Interviewer: A leucine on a strand of the bacterial epoxyqueuosine reductase QueH offers a nanobody both a packing surface and a backbone hydrogen bond.

The QueH target sequence is MNKEKLLLHSCCAPCAAYIAGKLAKDFILTLFFYNPNIQPKYEYTRRLSEIKRFAKAKGIGLIEAEYDAPDWFNRTVDHAADPEKGGRCGICFSKRLEKTARFAKENNFDIWGTTLTISPHKSASVINCIGKNLEDEYNIAFLESDFKKQDGFKKSMEIARVYDFYRQDYCGCLYSQIRK

The starting nanobody is EVQLVESGGGLVQPGGSLRLSCAASGFDDFRKSTIHWVRRAPGKGEELVARIYPRDGSTYYADSVKGRFTISADISKNTAYLQMNSLRVEDTAVYYCARGPGKIYSENGLELLDHWGQGTLVTVSS

The predicted pose of the binder on its target:
Amino acid sequence: MNKEKLLLHSCCAPCAAYIAGKLAKDFILTLFFYNPNIQPKYEYTRRLSEIKRFAKAKGIGLIEAEYDAPDWFNRTVDHAADPEKGGRCGICFSKRLEKTARFAKENNFDIWGTTLTISPHKSASVINCIGKNLEDEYNIAFLESDFKKQDGFKKSMEIARVYDFYRQDYCGCLYSQIRK
Amino acid sequence: EVQLVESGGGLVQPGGSLRLSCAASGFDDFRKSTIHWVRRAPGKGEELVARIYPRDGSTYYADSVKGRFTISADISKNTAYLQMNSLRVEDTAVYYCARGPGKIYSENGLELLDHWGQGTLVTVSS
């Protein structure tokens, strides 16, 4: 019985490493790094470098989508100029997940998912709602999940310690002065 | 739709050189795909020889060909090339051009290759 091909949107190495470990027995994994929200470019490159190191060490496929930060700023300014309570985050999640769903559909993946639900600061219900809507829109299965359960975030930090991964201290944009 | 057409294979003596070409068509943006040369020798599986991401020129080479083979791309012609120098009998294989979407980093990412050419035979023999 052939495993399904899963495209996994990935924002950082510790989260991807933990989640890849959970999913590898059930899926043929490819990590998808699409994070135009990460500023400045040095931080983006640093996070990408860490996930590249993980993917190489485990023989997992890794695809980087283009870093279209100017487009991301244009979209978030128009719709999320309000600095409070996650309006901009909703747009950010939607753009990142939409790119992943469309890429998965266009490139013969069976299912897609995201590492975003591992964060204790992000609502799994909001992220999964976006994912399910995109599943319907693009007709491509979404792996609904809450990866923070069973101490997922704590376990991802332990993996970060073992691999000596860079441990980020902000999402890249959500509460950052580099938003503009 | 994406098509890949290889050319430049043939018979060559050990120590000789060949240049393979891979003409691509049907790409939305040739720069946004990773182009691979993969070879299959008789009785062996597929081996990644080299890959290039044309947008930034990033390359990878298998250890078995490093220093002897050079991959390049001409974006204006949607064409990738494999310059093969100092050829050995062990380089005898069918050489395939293949593409995968996006910038691919995996050394063993052959499962990500969704379009393949028909292959061109390279024979290295005295």

How should we read its variants?

Designer: Structures and binding effects alike are predictions, not measurements, and may be mistaken. Each round is compared with the parent, the best design so far, and only improvements carry forward. Mutations are in the binder, numbered sequentially along its chain.

Interviewer: What about Pro101Ser + Tyr105His, in CDR3? The proline rests against target Phe103 and Asn107. The tyrosine touches target Lys52, Leu62 and Glu64, hydrogen-bonding to the last two.

Designer: The pair is far inferior by the score, with no reliable bound arrangement. Lost packing is plausible, but I cannot separate the mutations.

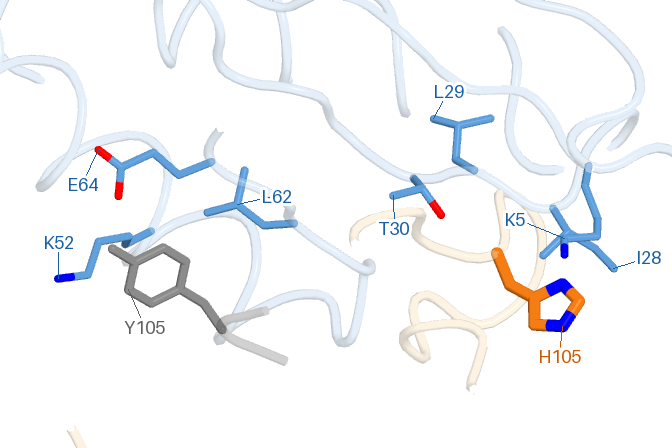
Tyr105His overlaid on the parent's pose near target Lys52, Leu62 and Glu64, with the old side chain gray, the new orange and target residues blue. Each close-up shows one of several predicted models, with close polar atoms joined by dashes; a bond that most other predictions lack is treated as absent in the text.

Interviewer: And Glu111Tyr? This CDR3 glutamate only grazes target Lys5.

Designer: The modelled interaction gets stronger, making this the parent. The tyrosine lies against target Ile28 and hydrogen-bonds to Thr30 and the backbones of Leu29 and Gly61. A ring with a polar tip seems to suit these strands.

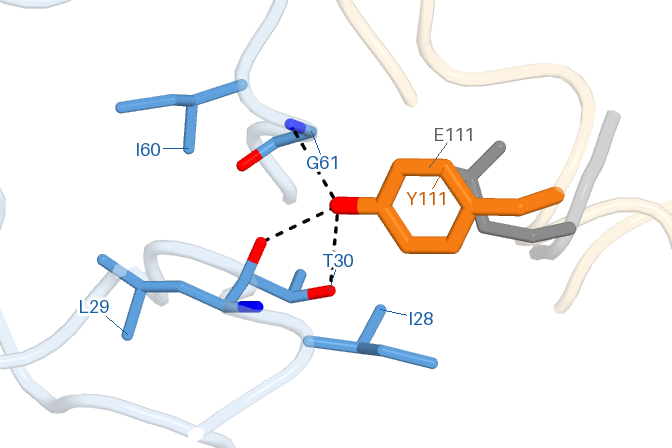
Glu111Tyr beside target Ile28, Leu29, Thr30 and Gly61.

Interviewer: What does Tyr105Leu do, replacing the ring beside target Lys52, Leu62 and Glu64?

Designer: It is predicted to boost binding and is kept. Leucine gives up the Glu64 hydrogen bond but retains backbone pairing with Leu62 and reaches Leu48 on a target helix. Binder Ser106 also bonds to Leu62's backbone, suggesting the smaller side chain lets the loop settle.

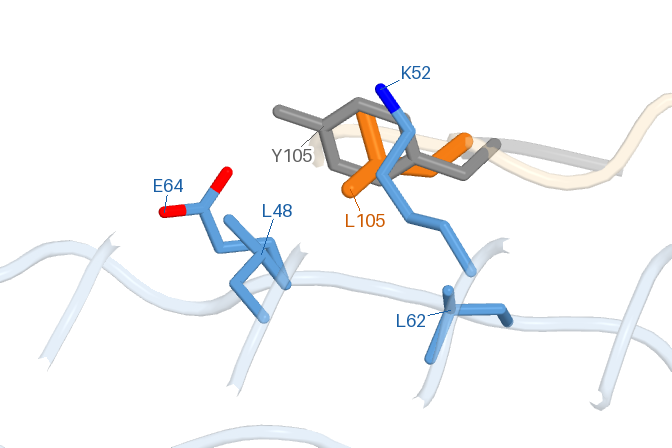
Tyr105Leu among target Leu48, Lys52, Leu62 and Glu64.

Interviewer: In CDR2, Arg55 forms a salt bridge with target Glu66. How does Arg55His fare?

Designer: The score is about level, so arginine stays. Histidine makes no lasting contact, which suggests the bridge contributes little.

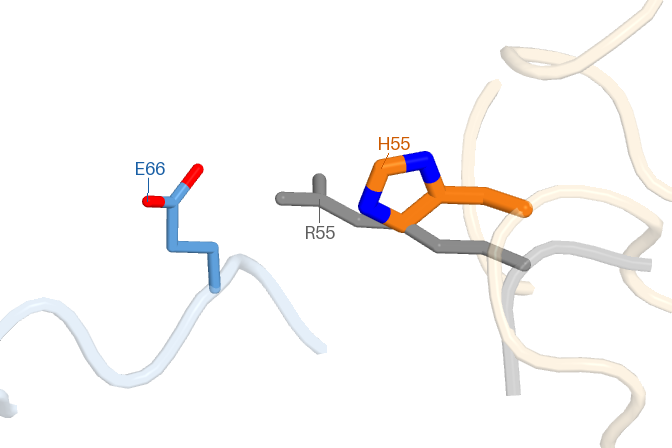
Arg55His near target Glu66.

Interviewer: And Asn108Gln, where CDR3 meets Gly59 in a target loop?

Designer: It is predicted to be harmless, without gain. Glutamine touches the same glycine, so either amide apparently fits.

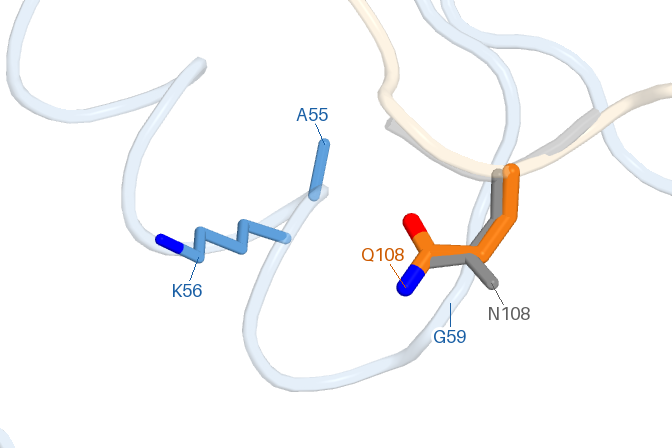
Asn108Gln near target Ala55, Lys56 and Gly59.

Interviewer: What about Ser106Gln? The serine sits against target Gly61 and Leu62, bonding to the latter's backbone.

Designer: The modelled interaction holds steady. Glutamine reaches target Ala55, Lys56 and Ile60, but binder Glu107 loses its salt bridge to Lys56, and binder Leu105 leaves target Leu48. Gains and losses may cancel.

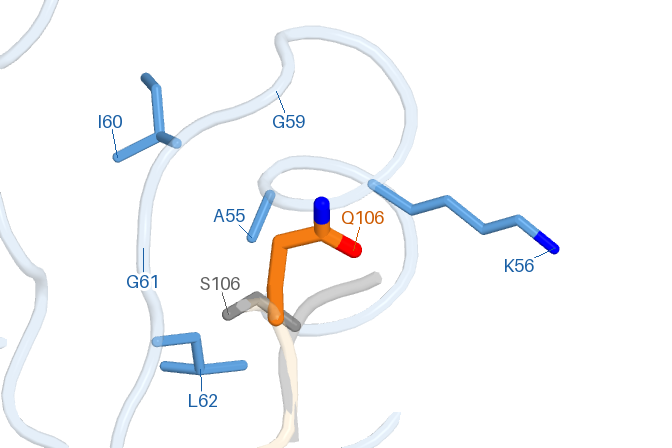
Ser106Gln beside target Ala55, Lys56, Ile60, Gly61 and Leu62.

Interviewer: Consider Lys103Met + Ile104Val. The lysine holds target Glu64 through backbone pairing and a salt bridge, while the isoleucine brushes target Leu62 and Ile63.

Designer: Together they are predicted to diminish binding sharply, and no dependable complex emerges. I suspect the lost charge, though this round alone cannot show that.

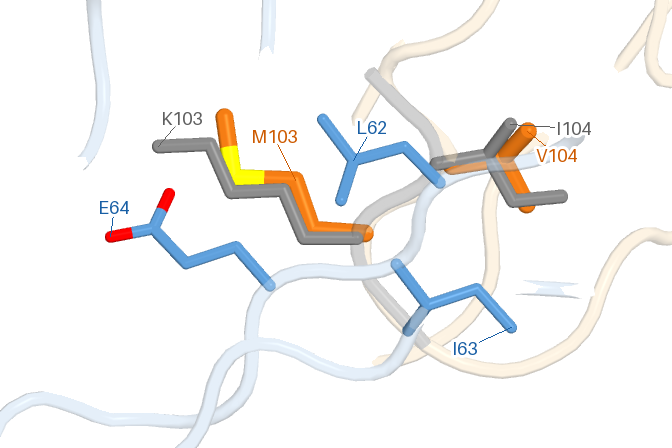
Lys103Met + Ile104Val beside target Leu62, Ile63 and Glu64.

Interviewer: And Tyr111Asp, where the tyrosine meets target Ile28 and bonds to Leu29, Thr30 and Gly61?

Designer: That is inferior by the score. Aspartate only skims Ile28 and is probably too short to make those bonds.

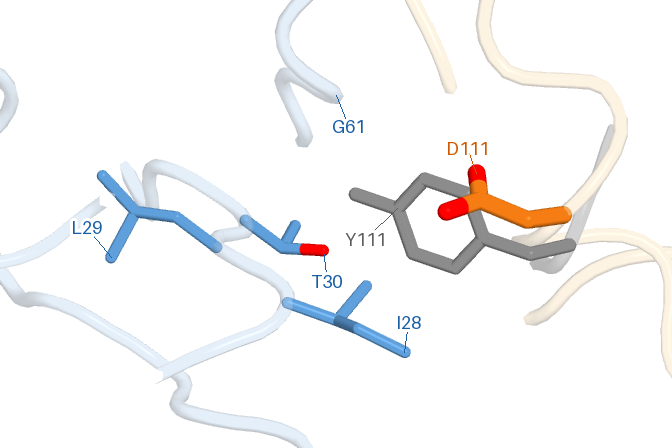
Tyr111Asp near target Ile28, Leu29, Thr30 and Gly61.

Interviewer: What about Ile104Val alone, at that light contact with target Leu62 and Ile63?

Designer: It is predicted to be harmless, but is not kept. Valine touches both just as lightly, which points to Lys103Met as the trouble in the earlier pair.

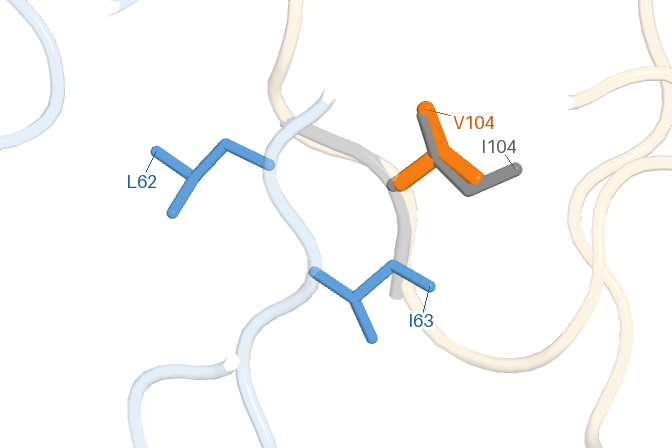
Ile104Val beside target Leu62 and Ile63.

Interviewer: How does Arg55Gln do, at the salt bridge to target Glu66?

Designer: Predicted binding is essentially unchanged. Glutamine, like histidine, finds no stable partner, so the bridge again looks dispensable.

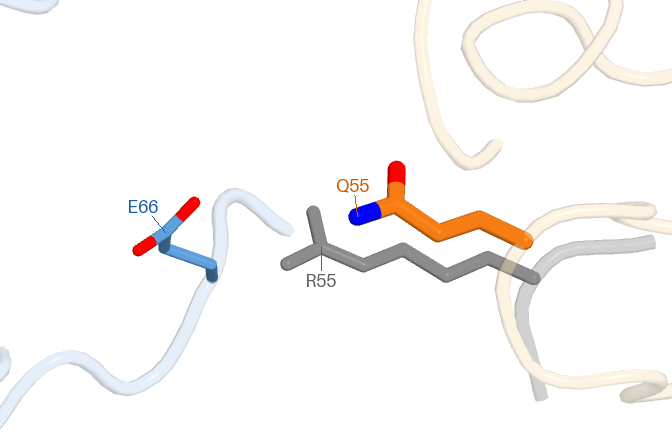
Arg55Gln near target Glu66.

Interviewer: Take Ser33Tyr + Gly109Val, in CDR1 and CDR3. Neither original residue consistently touches the target.

Designer: The pair is superior by the score and joins the parent. Neither new residue makes steady contact either. Binder Asn108 gains a bond to target Gly59's backbone, while binder Arg55 and Leu112 lose target Glu66 and Ile63, respectively. The contacts do not clearly explain the gain, and neither mutation can be credited alone.

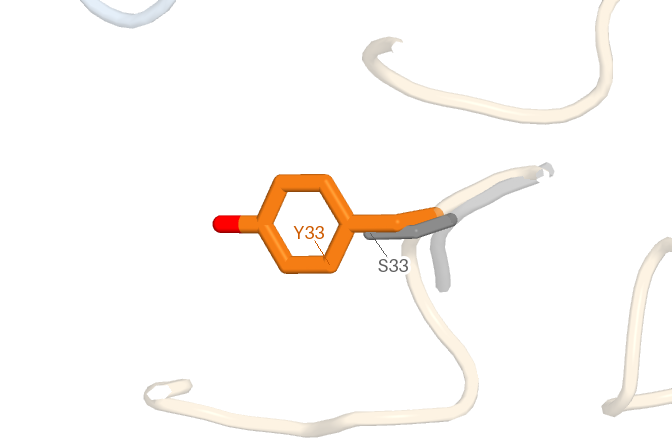
Ser33Tyr, with no target residue close enough to draw.

Interviewer: And Tyr111Phe? The tyrosine now leans on target Ile28 and bonds to Thr30 and Leu29's backbone.

Designer: The modelled interaction gets weaker. Phenylalanine keeps the Ile28 contact but neither hydrogen bond, so the hydroxyl appears to matter.

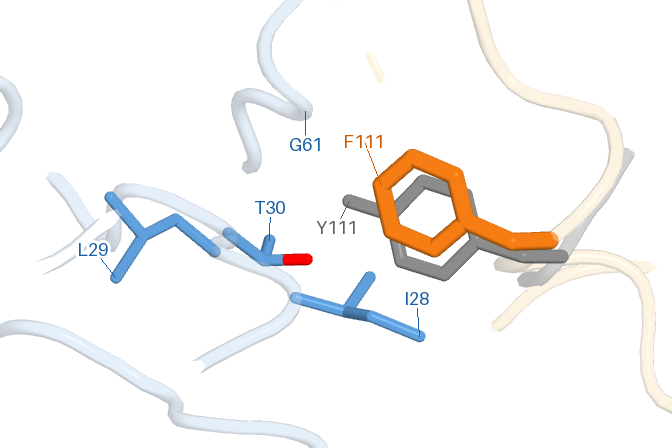
Tyr111Phe beside target Ile28, Leu29 and Thr30.

Interviewer: What of Lys103Ile + Asn108Asp? The lysine pairs with target Glu64, and the asparagine bonds to target Gly59's backbone.

Designer: This is predicted to be very harmful, leaving the binder's placement uncertain. Removing the positive charge or the amide's hydrogen-bond donor could each contribute.

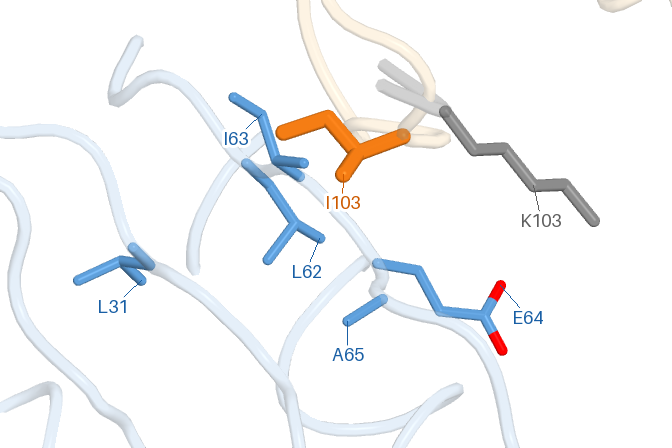
Lys103Ile overlaid on the parent's pose near target Leu62, Ile63 and Glu64.

Interviewer: And Leu105Tyr? The leucine currently nestles among target Leu48, Lys52, Leu62 and Glu64.

Designer: The reversal is predicted to diminish binding. Tyrosine regains its Glu64 hydrogen bond but loses Leu48. Binder Lys103 also loses its salt bridge, and binder Ser106 trades its bond to target Leu62 for one to Ile60. The bulkier ring probably displaces its neighbours.

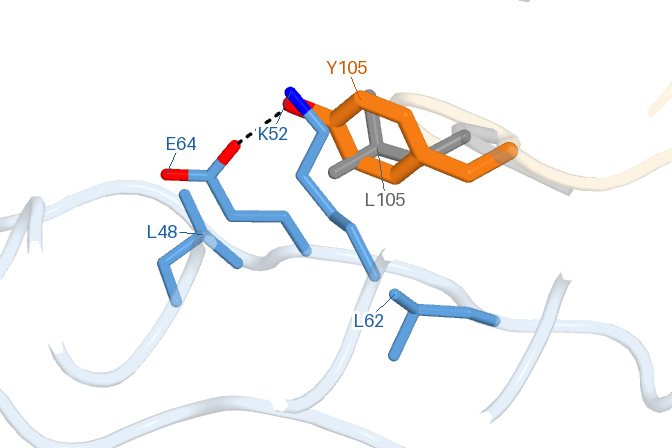
Leu105Tyr among target Leu48, Lys52, Leu62 and Glu64.

Interviewer: What happens with Lys103Phe alone, opposite target Glu64?

Designer: The modelled interaction gets much weaker, with no trustworthy docking. Every hydrophobic replacement tried here accompanies a large drop, consistent with Glu64 favoring a positive partner.

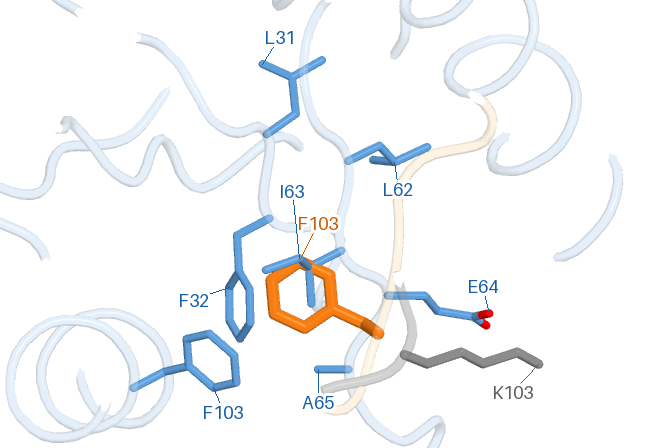
Lys103Phe overlaid on the parent's pose near target Phe32, Ile63 and Glu64.

Interviewer: And Pro101Phe + Ser106Leu? The proline contacts target Phe103 and Asn107, and the serine target Gly61 and Leu62.

Designer: By the score it is far inferior, and no convincing complex forms. Added bulk may crowd the interface, or the loop may need proline's rigidity. Neither mutation is isolated.

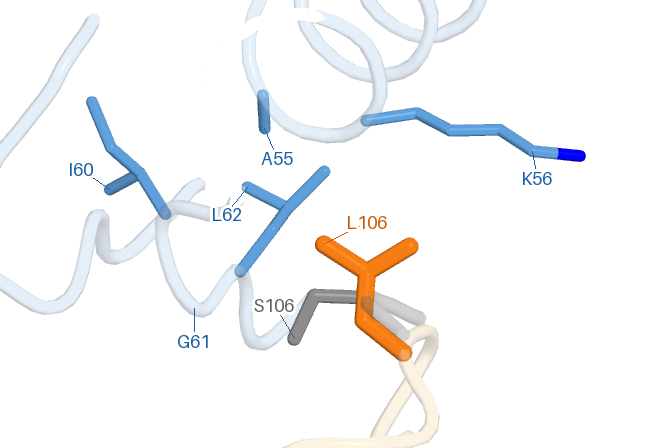
Ser106Leu near target Lys56, Ile60, Gly61 and Leu62.

Interviewer: How about Asn108Asp + Leu112Asp? The asparagine meets target Gly59, while the CDR3 leucine lies against target Thr30 and Phe109.

Designer: They are predicted to diminish binding greatly, and the bound position is unresolved. A charge against Phe109's ring is probably costly, though either aspartate could be responsible.

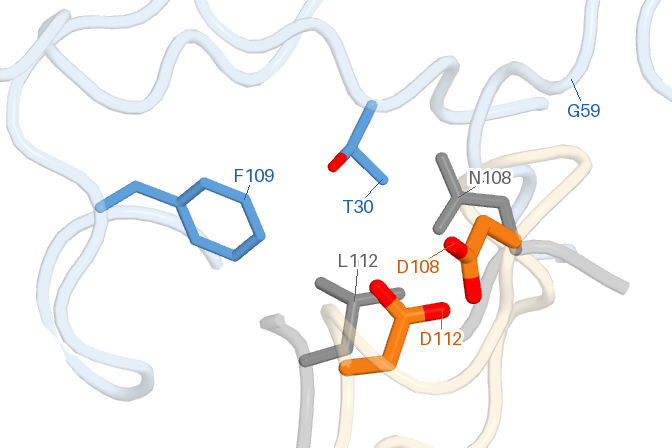
Asn108Asp + Leu112Asp overlaid on the parent's pose near target Thr30, Gly59 and Phe109.

Interviewer: And Leu112Ser alone, at that same Thr30 and Phe109 patch?

Designer: It is predicted to be severely harmful, with no credible binding mode. Small, polar serine presumably cannot replace leucine's hydrophobic packing.

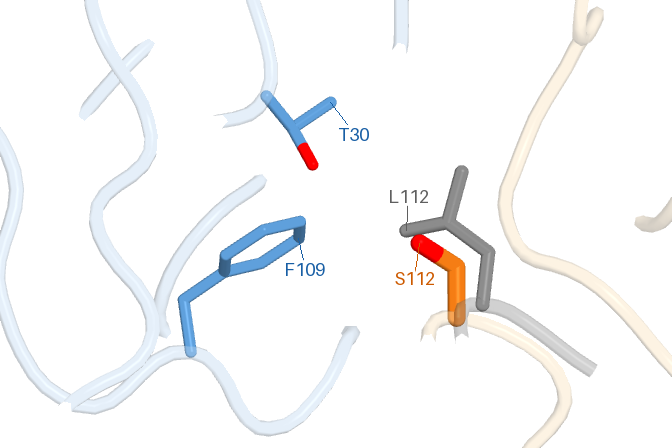
Leu112Ser beside target Thr30 and Phe109.

Interviewer: Which design ranks highest overall?

Designer: The one carrying Ser33Tyr + Tyr105Leu + Gly109Val + Glu111Tyr. It is far superior to the start by the score, with a confidently predicted interface.

Its sequence is EVQLVESGGGLVQPGGSLRLSCAASGFDDFRKYTIHWVRRAPGKGEELVARIYPRDGSTYYADSVKGRFTISADISKNTAYLQMNSLRVEDTAVYYCARGPGKILSENVLYLLDHWGQGTLVTVSS

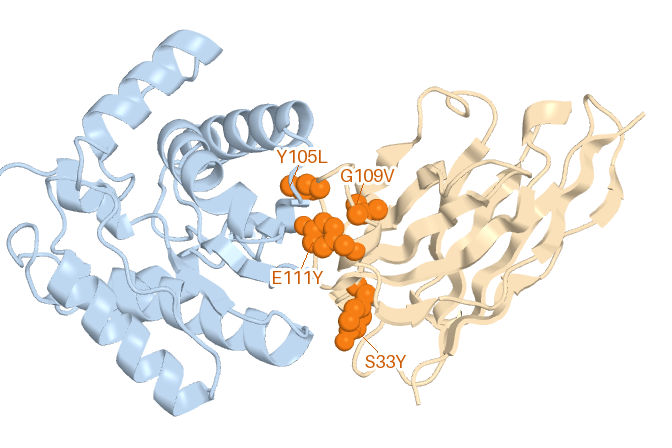
The final complex, with the target pale blue, the binder pale orange and side chains differing from the start as orange spheres.

Interviewer: So what does this target want from a binder?

Designer: The predictions favor a CDR3 that pairs its backbone with target Leu62 and Glu64. On the binder, they favor positive Lys103 facing that glutamate, leucine over tyrosine at 105, a ring with a hydroxyl at 111, and hydrophobic Leu112 against target Thr30 and Phe109. Binder Pro101, Ser106, Glu107 and Asn108 complete the interface, while Tyr33 with Val109 seems to help indirectly.

There is room for histidine or glutamine at 55, valine at 104, and glutamine at 106 or 108. The predictions argue against hydrophobic replacements at 103, losing the tyrosine hydroxyl at 111, and small polar or acidic side chains at 112.